Variants of a minibinder against Salmonella typhi YedF

The target was the putative sulfur carrier protein YedF from Salmonella typhi.

Target sequence: MKNIVPDYRLDMVGEPCPYPAVATLEAMPQLKKGEILEVVSDCPQSINNIPLDARNHGYTVLDIQQDGPTIRYLIQK

Starting binder sequence: SDAAFEAFVRKLARELAPRVPRAREASPEQGFHVFILRVGDNKFAFSFRPLTPEDDPRLRVKATAVRDEDGEPRYRRATLDRSLDELLQ

Co-folded model of the target and the binder:
Amino acid sequence: MKNIVPDYRLDMVGEPCPYPAVATLEAMPQLKKGEILEVVSDCPQSINNIPLDARNHGYTVLDIQQDGPTIRYLIQK
Amino acid sequence: SDAAFEAFVRKLARELAPRVPRAREASPEQGFHVFILRVGDNKFAFSFRPLTPEDDPRLRVKATAVRDEDGEPRYRRATLDRSLDELLQ
């Protein structure tokens, strides 16, 4: 429901696991504090991996929305 | 236009390609790289994924640009499948 505008969008649709989670961890250090990365993935295991990896690295998971096979993550630095 | 955006993405991909380290033989994800950059009004996320295991692998390059237009995000995307050699031409 929140209208959060991401600063960057990382399109991982069509990328097999574990690439969406790897890409997320590669991207997040390059963001400025407070910036928001939107990650889009259709790899089923990303629902577990991306939020866990983000939280373990001190990032904030602002939103997770599933739309059919596609999962959208909003992650804040 | 879409053609202009794709040409610009190719130009940026060529500039980023020297920074992509070679994939390690044992793990394709060690050759996977993401670049976050801002060019003008566009905020880009680039990803380079090796599609083949050789020293100059074919890469899937995806780029998504985000612009903030009156509180609404606009997205533009391009995908290229090229080797590093082809990008540098």

All structures and binding effects were computed rather than measured.

For the I36L+V66T variant, binding was expected to be about on par with the starting binder's. Like isoleucine, L36 rested against the target's Y8, A27, Q30 and L31 and kept a backbone hydrogen bond to that Q30, suggesting that either hydrophobic shape fitted. Binder T66 gained a hydrogen bond to the backbone of target D7 but lost valine's packing against target D7 and R9. The starting binder remained the working design.

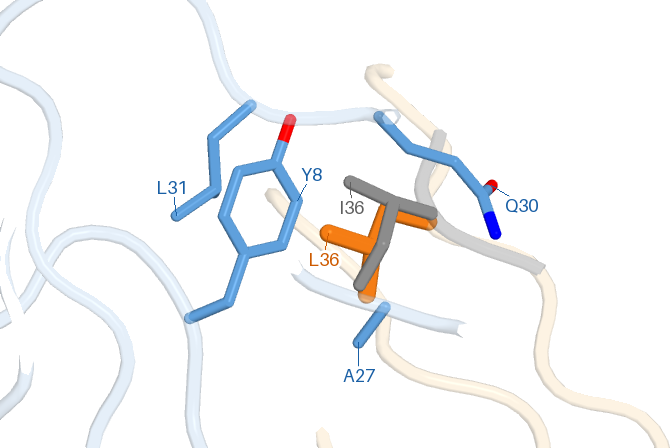
I36L beside target Y8, A27, Q30 and L31, with the old side chain gray, the new one orange and target residues blue. Each close-up shows one of several predicted models, with close polar atoms joined by dashes; a bond that most other predictions lack is treated as absent in the text.

Once K11R+K62R+V66T+D68R was introduced, the predicted interaction with the target was roughly preserved. In the binder's third strand, R62 added a salt bridge to target D11, T66 hydrogen-bonded to the backbone of target R9, and R68 paired with target D7. Binder position 11 stayed off the interface. Packing lost elsewhere, including that of binder V34 against target L10, may have offset these additions. The edits were not kept.

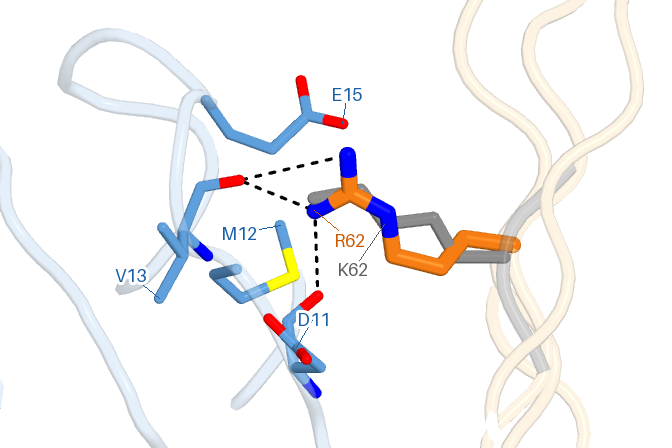
K62R with target D11, M12, V13 and E15.

The R49L+Y75W variant was predicted to leave the binder far less able to bind the target, and was discarded. Leucine could not reproduce the salt bridge from binder R49 to target E15, and tryptophan lost the hydrogen bond from binder Y75 to target E38. New packing against target M12 and Y8 apparently could not replace these polar links, although the cost of each edit was not separated.

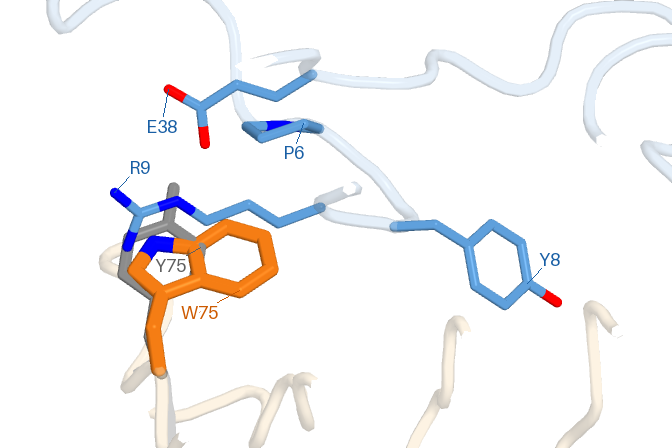
Y75W with target P6, Y8, R9 and E38.

For I36L+R38P+K62R+D68R, binding was expected to be slightly stronger than the working design's. Binder L36 kept isoleucine's contacts, P38 only grazed target Y8, and R68 lay against target V5. R62 traded a salt bridge with target E15 for one with D11 and hydrogen-bonded to the target backbone at both D11 and V13. Arginine's broad guanidinium group suits such clustered acceptors, but no single edit could be credited. This variant became the working design.

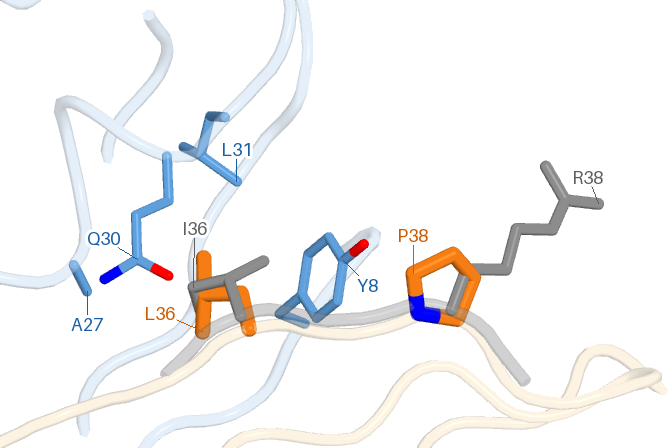
I36L and R38P with target Y8, A27, Q30 and L31.

With F35S+T64N in place, the predicted interaction was severely undermined. The complex could not be modelled reliably, so the new contacts were unknown. Binder T64 had rested against target R9, while F35 had only brushed target Q30. The phenylalanine may have supported the binder's own fold, and asparagine generally favors strands less than threonine does. Neither edit was retained.

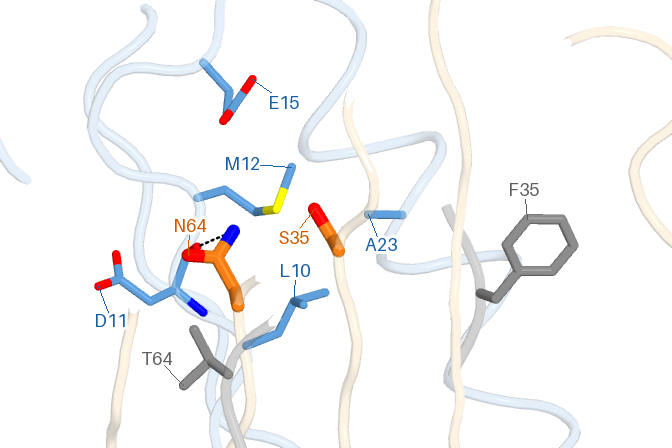
T64N and F35S, with the old binder laid onto the new pose, near target L10, D11, M12, E15 and A23.

The T64E+R68I variant was predicted to make the binder less able to bind, and was set aside. Binder I68 touched target V5 as arginine had. E64 formed a salt bridge with target R9 but also sat near the negatively charged target D11, and binder R62 lost its hydrogen bond to the D11 backbone. Repulsion may have outweighed the new attraction.

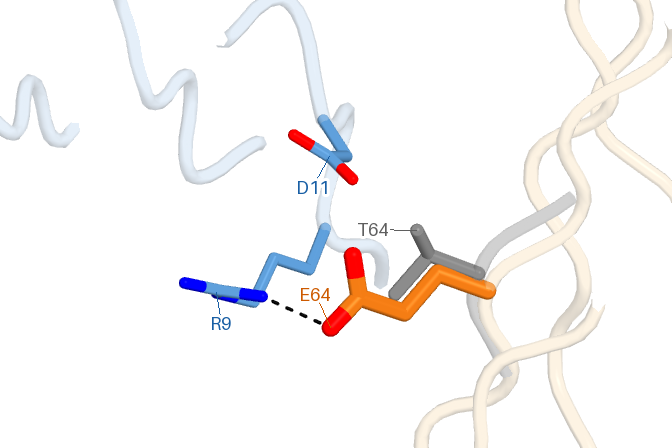
T64E with target R9 and D11.

For F32I+V66T, binding was expected to be stronger than the working design's. In a binder loop, I32 kept phenylalanine's contacts with target M12, Y19 and A23 and also reached V22, suggesting that a branched aliphatic chain suited this hydrophobic patch. Binder T66 hydrogen-bonded to the backbone of target R9, and R62 regained the salt bridge to target E15. Earlier variants containing V66T had been neutral, which pointed toward F32I without isolating it. Both edits entered the working design.

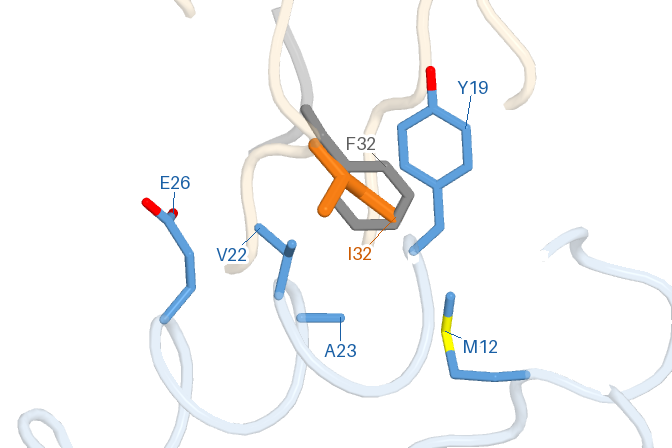
F32I with target M12, Y19, V22, A23 and E26.

Once L36M+K43L+T64E was introduced, the modelled interaction was weakened. Binder M36 kept leucine's contacts, but L43 gave up lysine's salt bridges to target D7 and E35. E64 again paired with target R9 while lying close to D11. Removing a positive charge and adding a negative one near these acidic residues could each have contributed. The working design was unchanged.

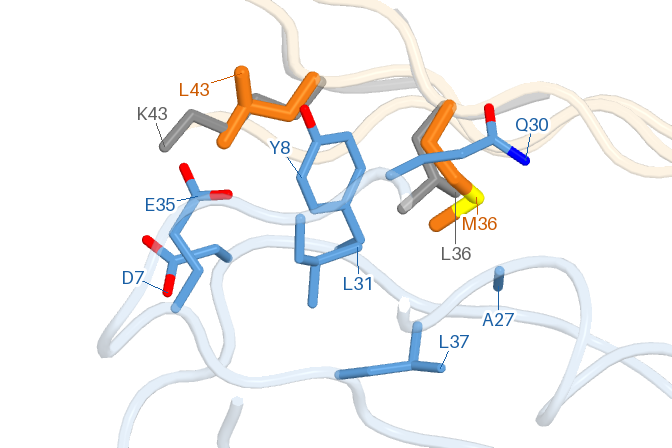
L36M and K43L with target D7, Y8, A27, Q30, L31 and E35.

The F35S+R60H+R77Y variant was predicted to leave the binder much less able to bind, and was dropped. No dependable binding arrangement emerged. Binder R60 and R77 had formed salt bridges with target E15 and D11, respectively, which histidine and tyrosine were poorly suited to replace. F35S had also appeared in an earlier steep decline, so lost charge was only one possible cause.

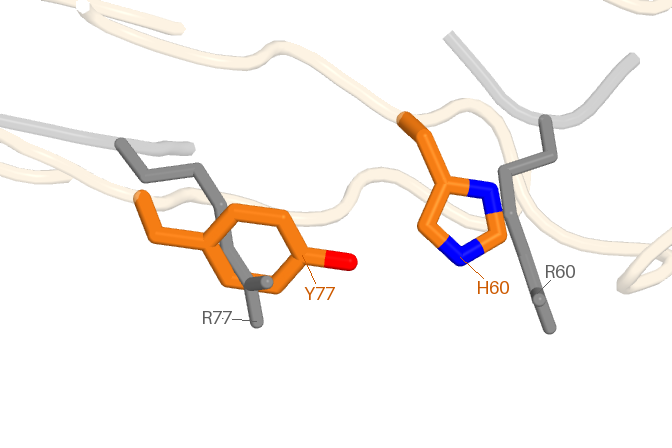
R77Y and R60H, with the old binder laid onto the new pose.

For F35S+K43H+R49V, binding was expected to be far weaker than the working design's. The binder's placement was again uncertain. The edits removed the side chains that had paired with target D7, E35 and E15, and none was kept. Every variant containing F35S had fared this way, consistent with a structural role for binder F35, although that edit had always come with others.

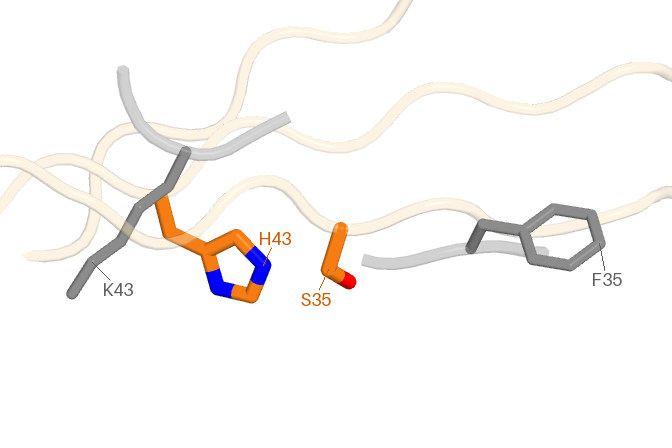
K43H and F35S, with the old binder superimposed on the new pose.

With I32A+Y75E in place, the predicted interaction was undermined. Binder A32 touched only target E26, probably being too short to cover the hydrophobic patch that isoleucine had occupied. Binder E75 gained a salt bridge to target R9 but put a negative charge beside target E38, formerly tyrosine's hydrogen-bond partner. As at binder position 64, an acid that reached R9 also met an acidic neighbor. The variant was set aside.

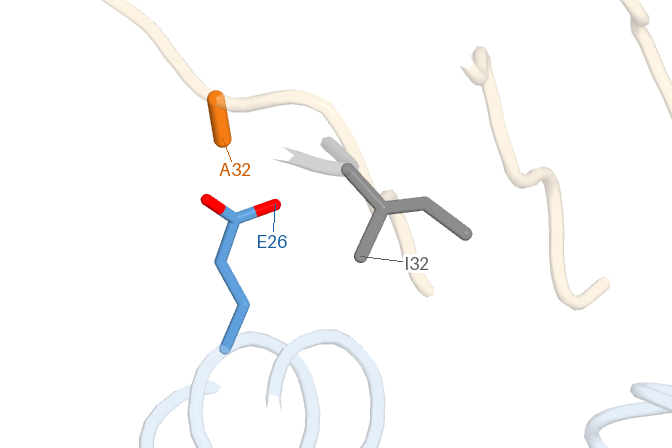
I32A near target E26, with the old binder laid onto the new pose.

The P21R+R22A+D85A variant was predicted to leave the binder better able to bind the target. These positions lay in the binder's helices and made no lasting contact with the target before or after, so the contacts did not explain the gain. Replacing proline and introducing alanine often favor helices, and may have steadied the fold. All three edits were carried into the working design.

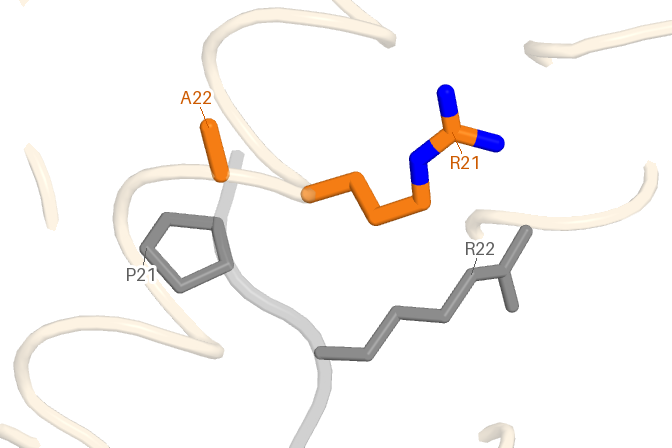
P21R and R22A on the binder.

For Q30A+E54G+P73A, binding was expected to be about level with the working design's. The binder's own Q30 had touched target V22 and hydrogen-bonded to target E26, whereas alanine scarcely reached E26. Binder A73 kept contact with target P6 but not V5, and position 54 lay off the interface. The lost contacts were either dispensable or offset, perhaps by a new salt bridge from binder R68 to target D7. The edits were not adopted.

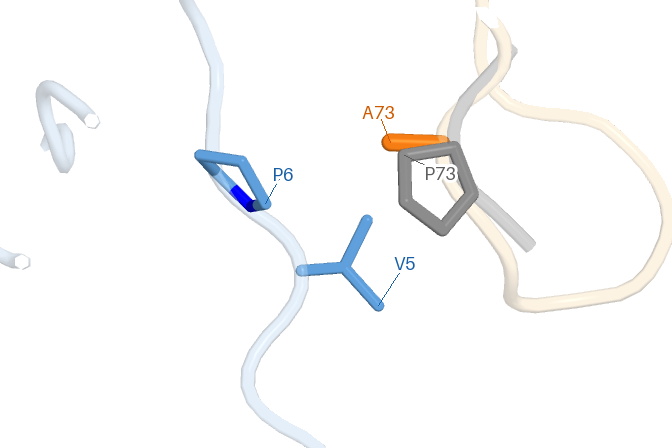
P73A with target V5 and P6.

Once G31F+K43R was introduced, the computed interaction stayed much as it was. Binder R43 reproduced lysine's salt bridges to target D7 and E35, suggesting that either positive side chain served. Binder F31 lay against target P18, Y19 and V22, but nearby V34 lost contact with target L10 and its backbone hydrogen bond to target E26, possibly cancelling any benefit. The working design stood.

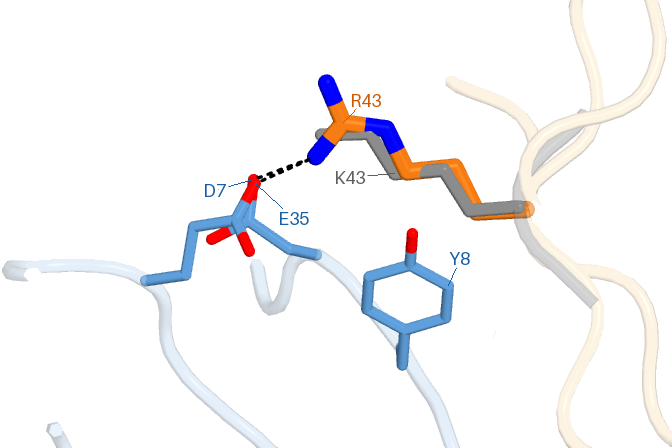
K43R with target D7, Y8 and E35.

The G31P+T64I variant was predicted to leave the binder far less able to bind, and was discarded. The modelled complex was too uncertain for contacts to explain the result. Glycine permits backbone angles that proline cannot adopt, so G31P may have distorted the loop carrying binder I32. T64I also removed a hydroxyl group near target R9, and either edit could have been responsible.

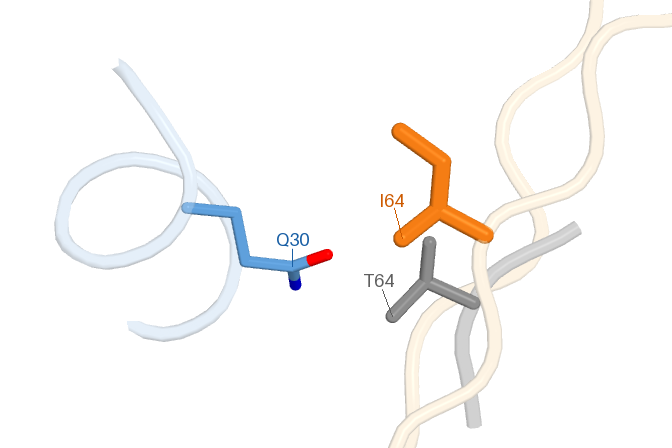
T64I near target Q30, with the old binder laid onto the new pose.

For K43R+P73A, binding was expected to be comparable to the working design's. Binder R43 again preserved the salt bridges to target D7 and E35. A73 lost contact with target V5, while binder R68 gained hydrogen bonds to the target backbone at V5 and P6 and paired with D7. Both edits seemed tolerated, but neither was carried forward.

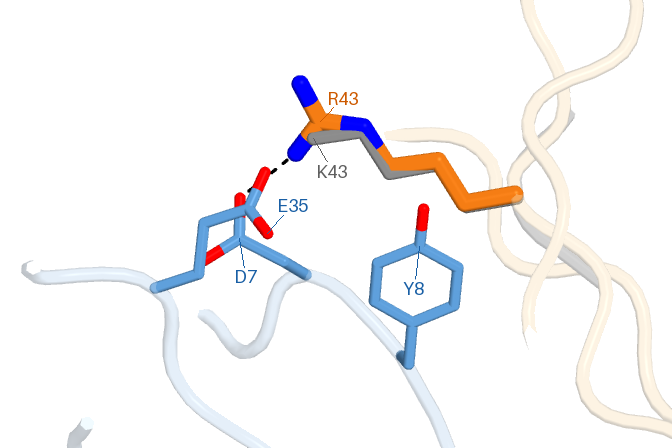
K43R beside target D7, Y8 and E35.

With Q30A+A45L in place, the predicted interaction was essentially preserved. Binder L45 reached target Y8 and R9 as well as L10, which alanine had already touched. Meanwhile, binder A30 lacked the hydrogen bond to target E26, and V34 lost contact with target L10. The extra bulk seemed to redistribute packing rather than improve it, and the edits were not kept.

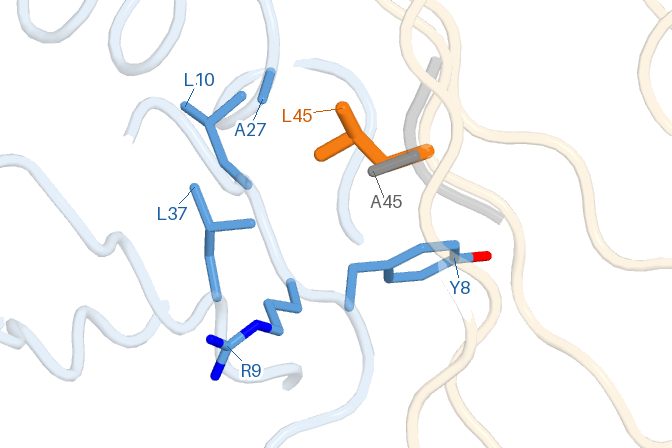
A45L with target Y8, R9, L10, A27 and L37.

The best design overall therefore combined I36L+R38P+K62R+D68R, F32I+V66T and P21R+R22A+D85A. It was predicted to bind far better than the starting binder, and its interface was modelled with confidence.

Final binder sequence: SDAAFEAFVRKLARELAPRVRAAREASPEQGIHVFLLPVGDNKFAFSFRPLTPEDDPRLRVRATATRREDGEPRYRRATLDRSLAELLQ

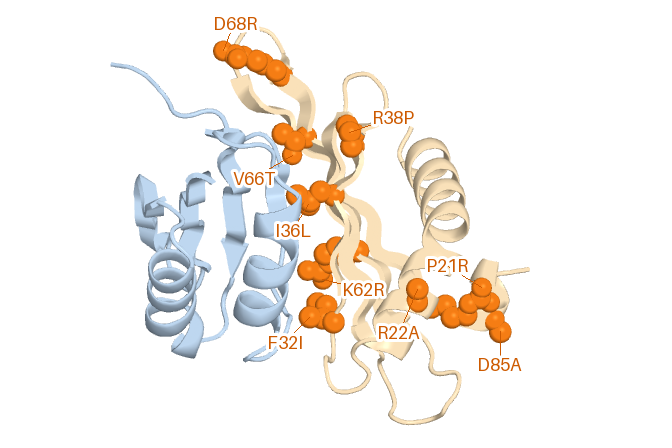
The final complex, with the target pale blue, the binder pale orange and side chains that differ from the start as orange spheres.

The predictions favored a binder that laid hydrophobic side chains along the YedF helix running through Y19, V22, A23 and A27. Binder I32, V34 and L36 supplied them, and the latter two added backbone hydrogen bonds to target Q30. Isoleucine appeared to suit position 32, while isoleucine or leucine served at 36.

Around this patch, the favored design met the target's acidic residues with positive charge: lysine at binder position 43 for D7 and E35, with arginine also tolerated, and arginines at 49, 62 and 77 for E15 and D11. Neutral polar side chains, binder T64, T66 and Y75, lay along target R9, with the tyrosine hydrogen-bonding to target E38. Helix-favoring residues away from the interface also appeared helpful, whereas variants with extra bulk at binder position 31 or 45 brought no clear gain.

Although the edits came in combinations, the predictions argued against removing the binder's salt-bridging positive charges, placing glutamate at 64 or 75, replacing Y75 with tryptophan, or shrinking I32 to alanine. They also disfavored serine at 35 and proline at 31, where residues that hardly met the target may have maintained the binder's shape.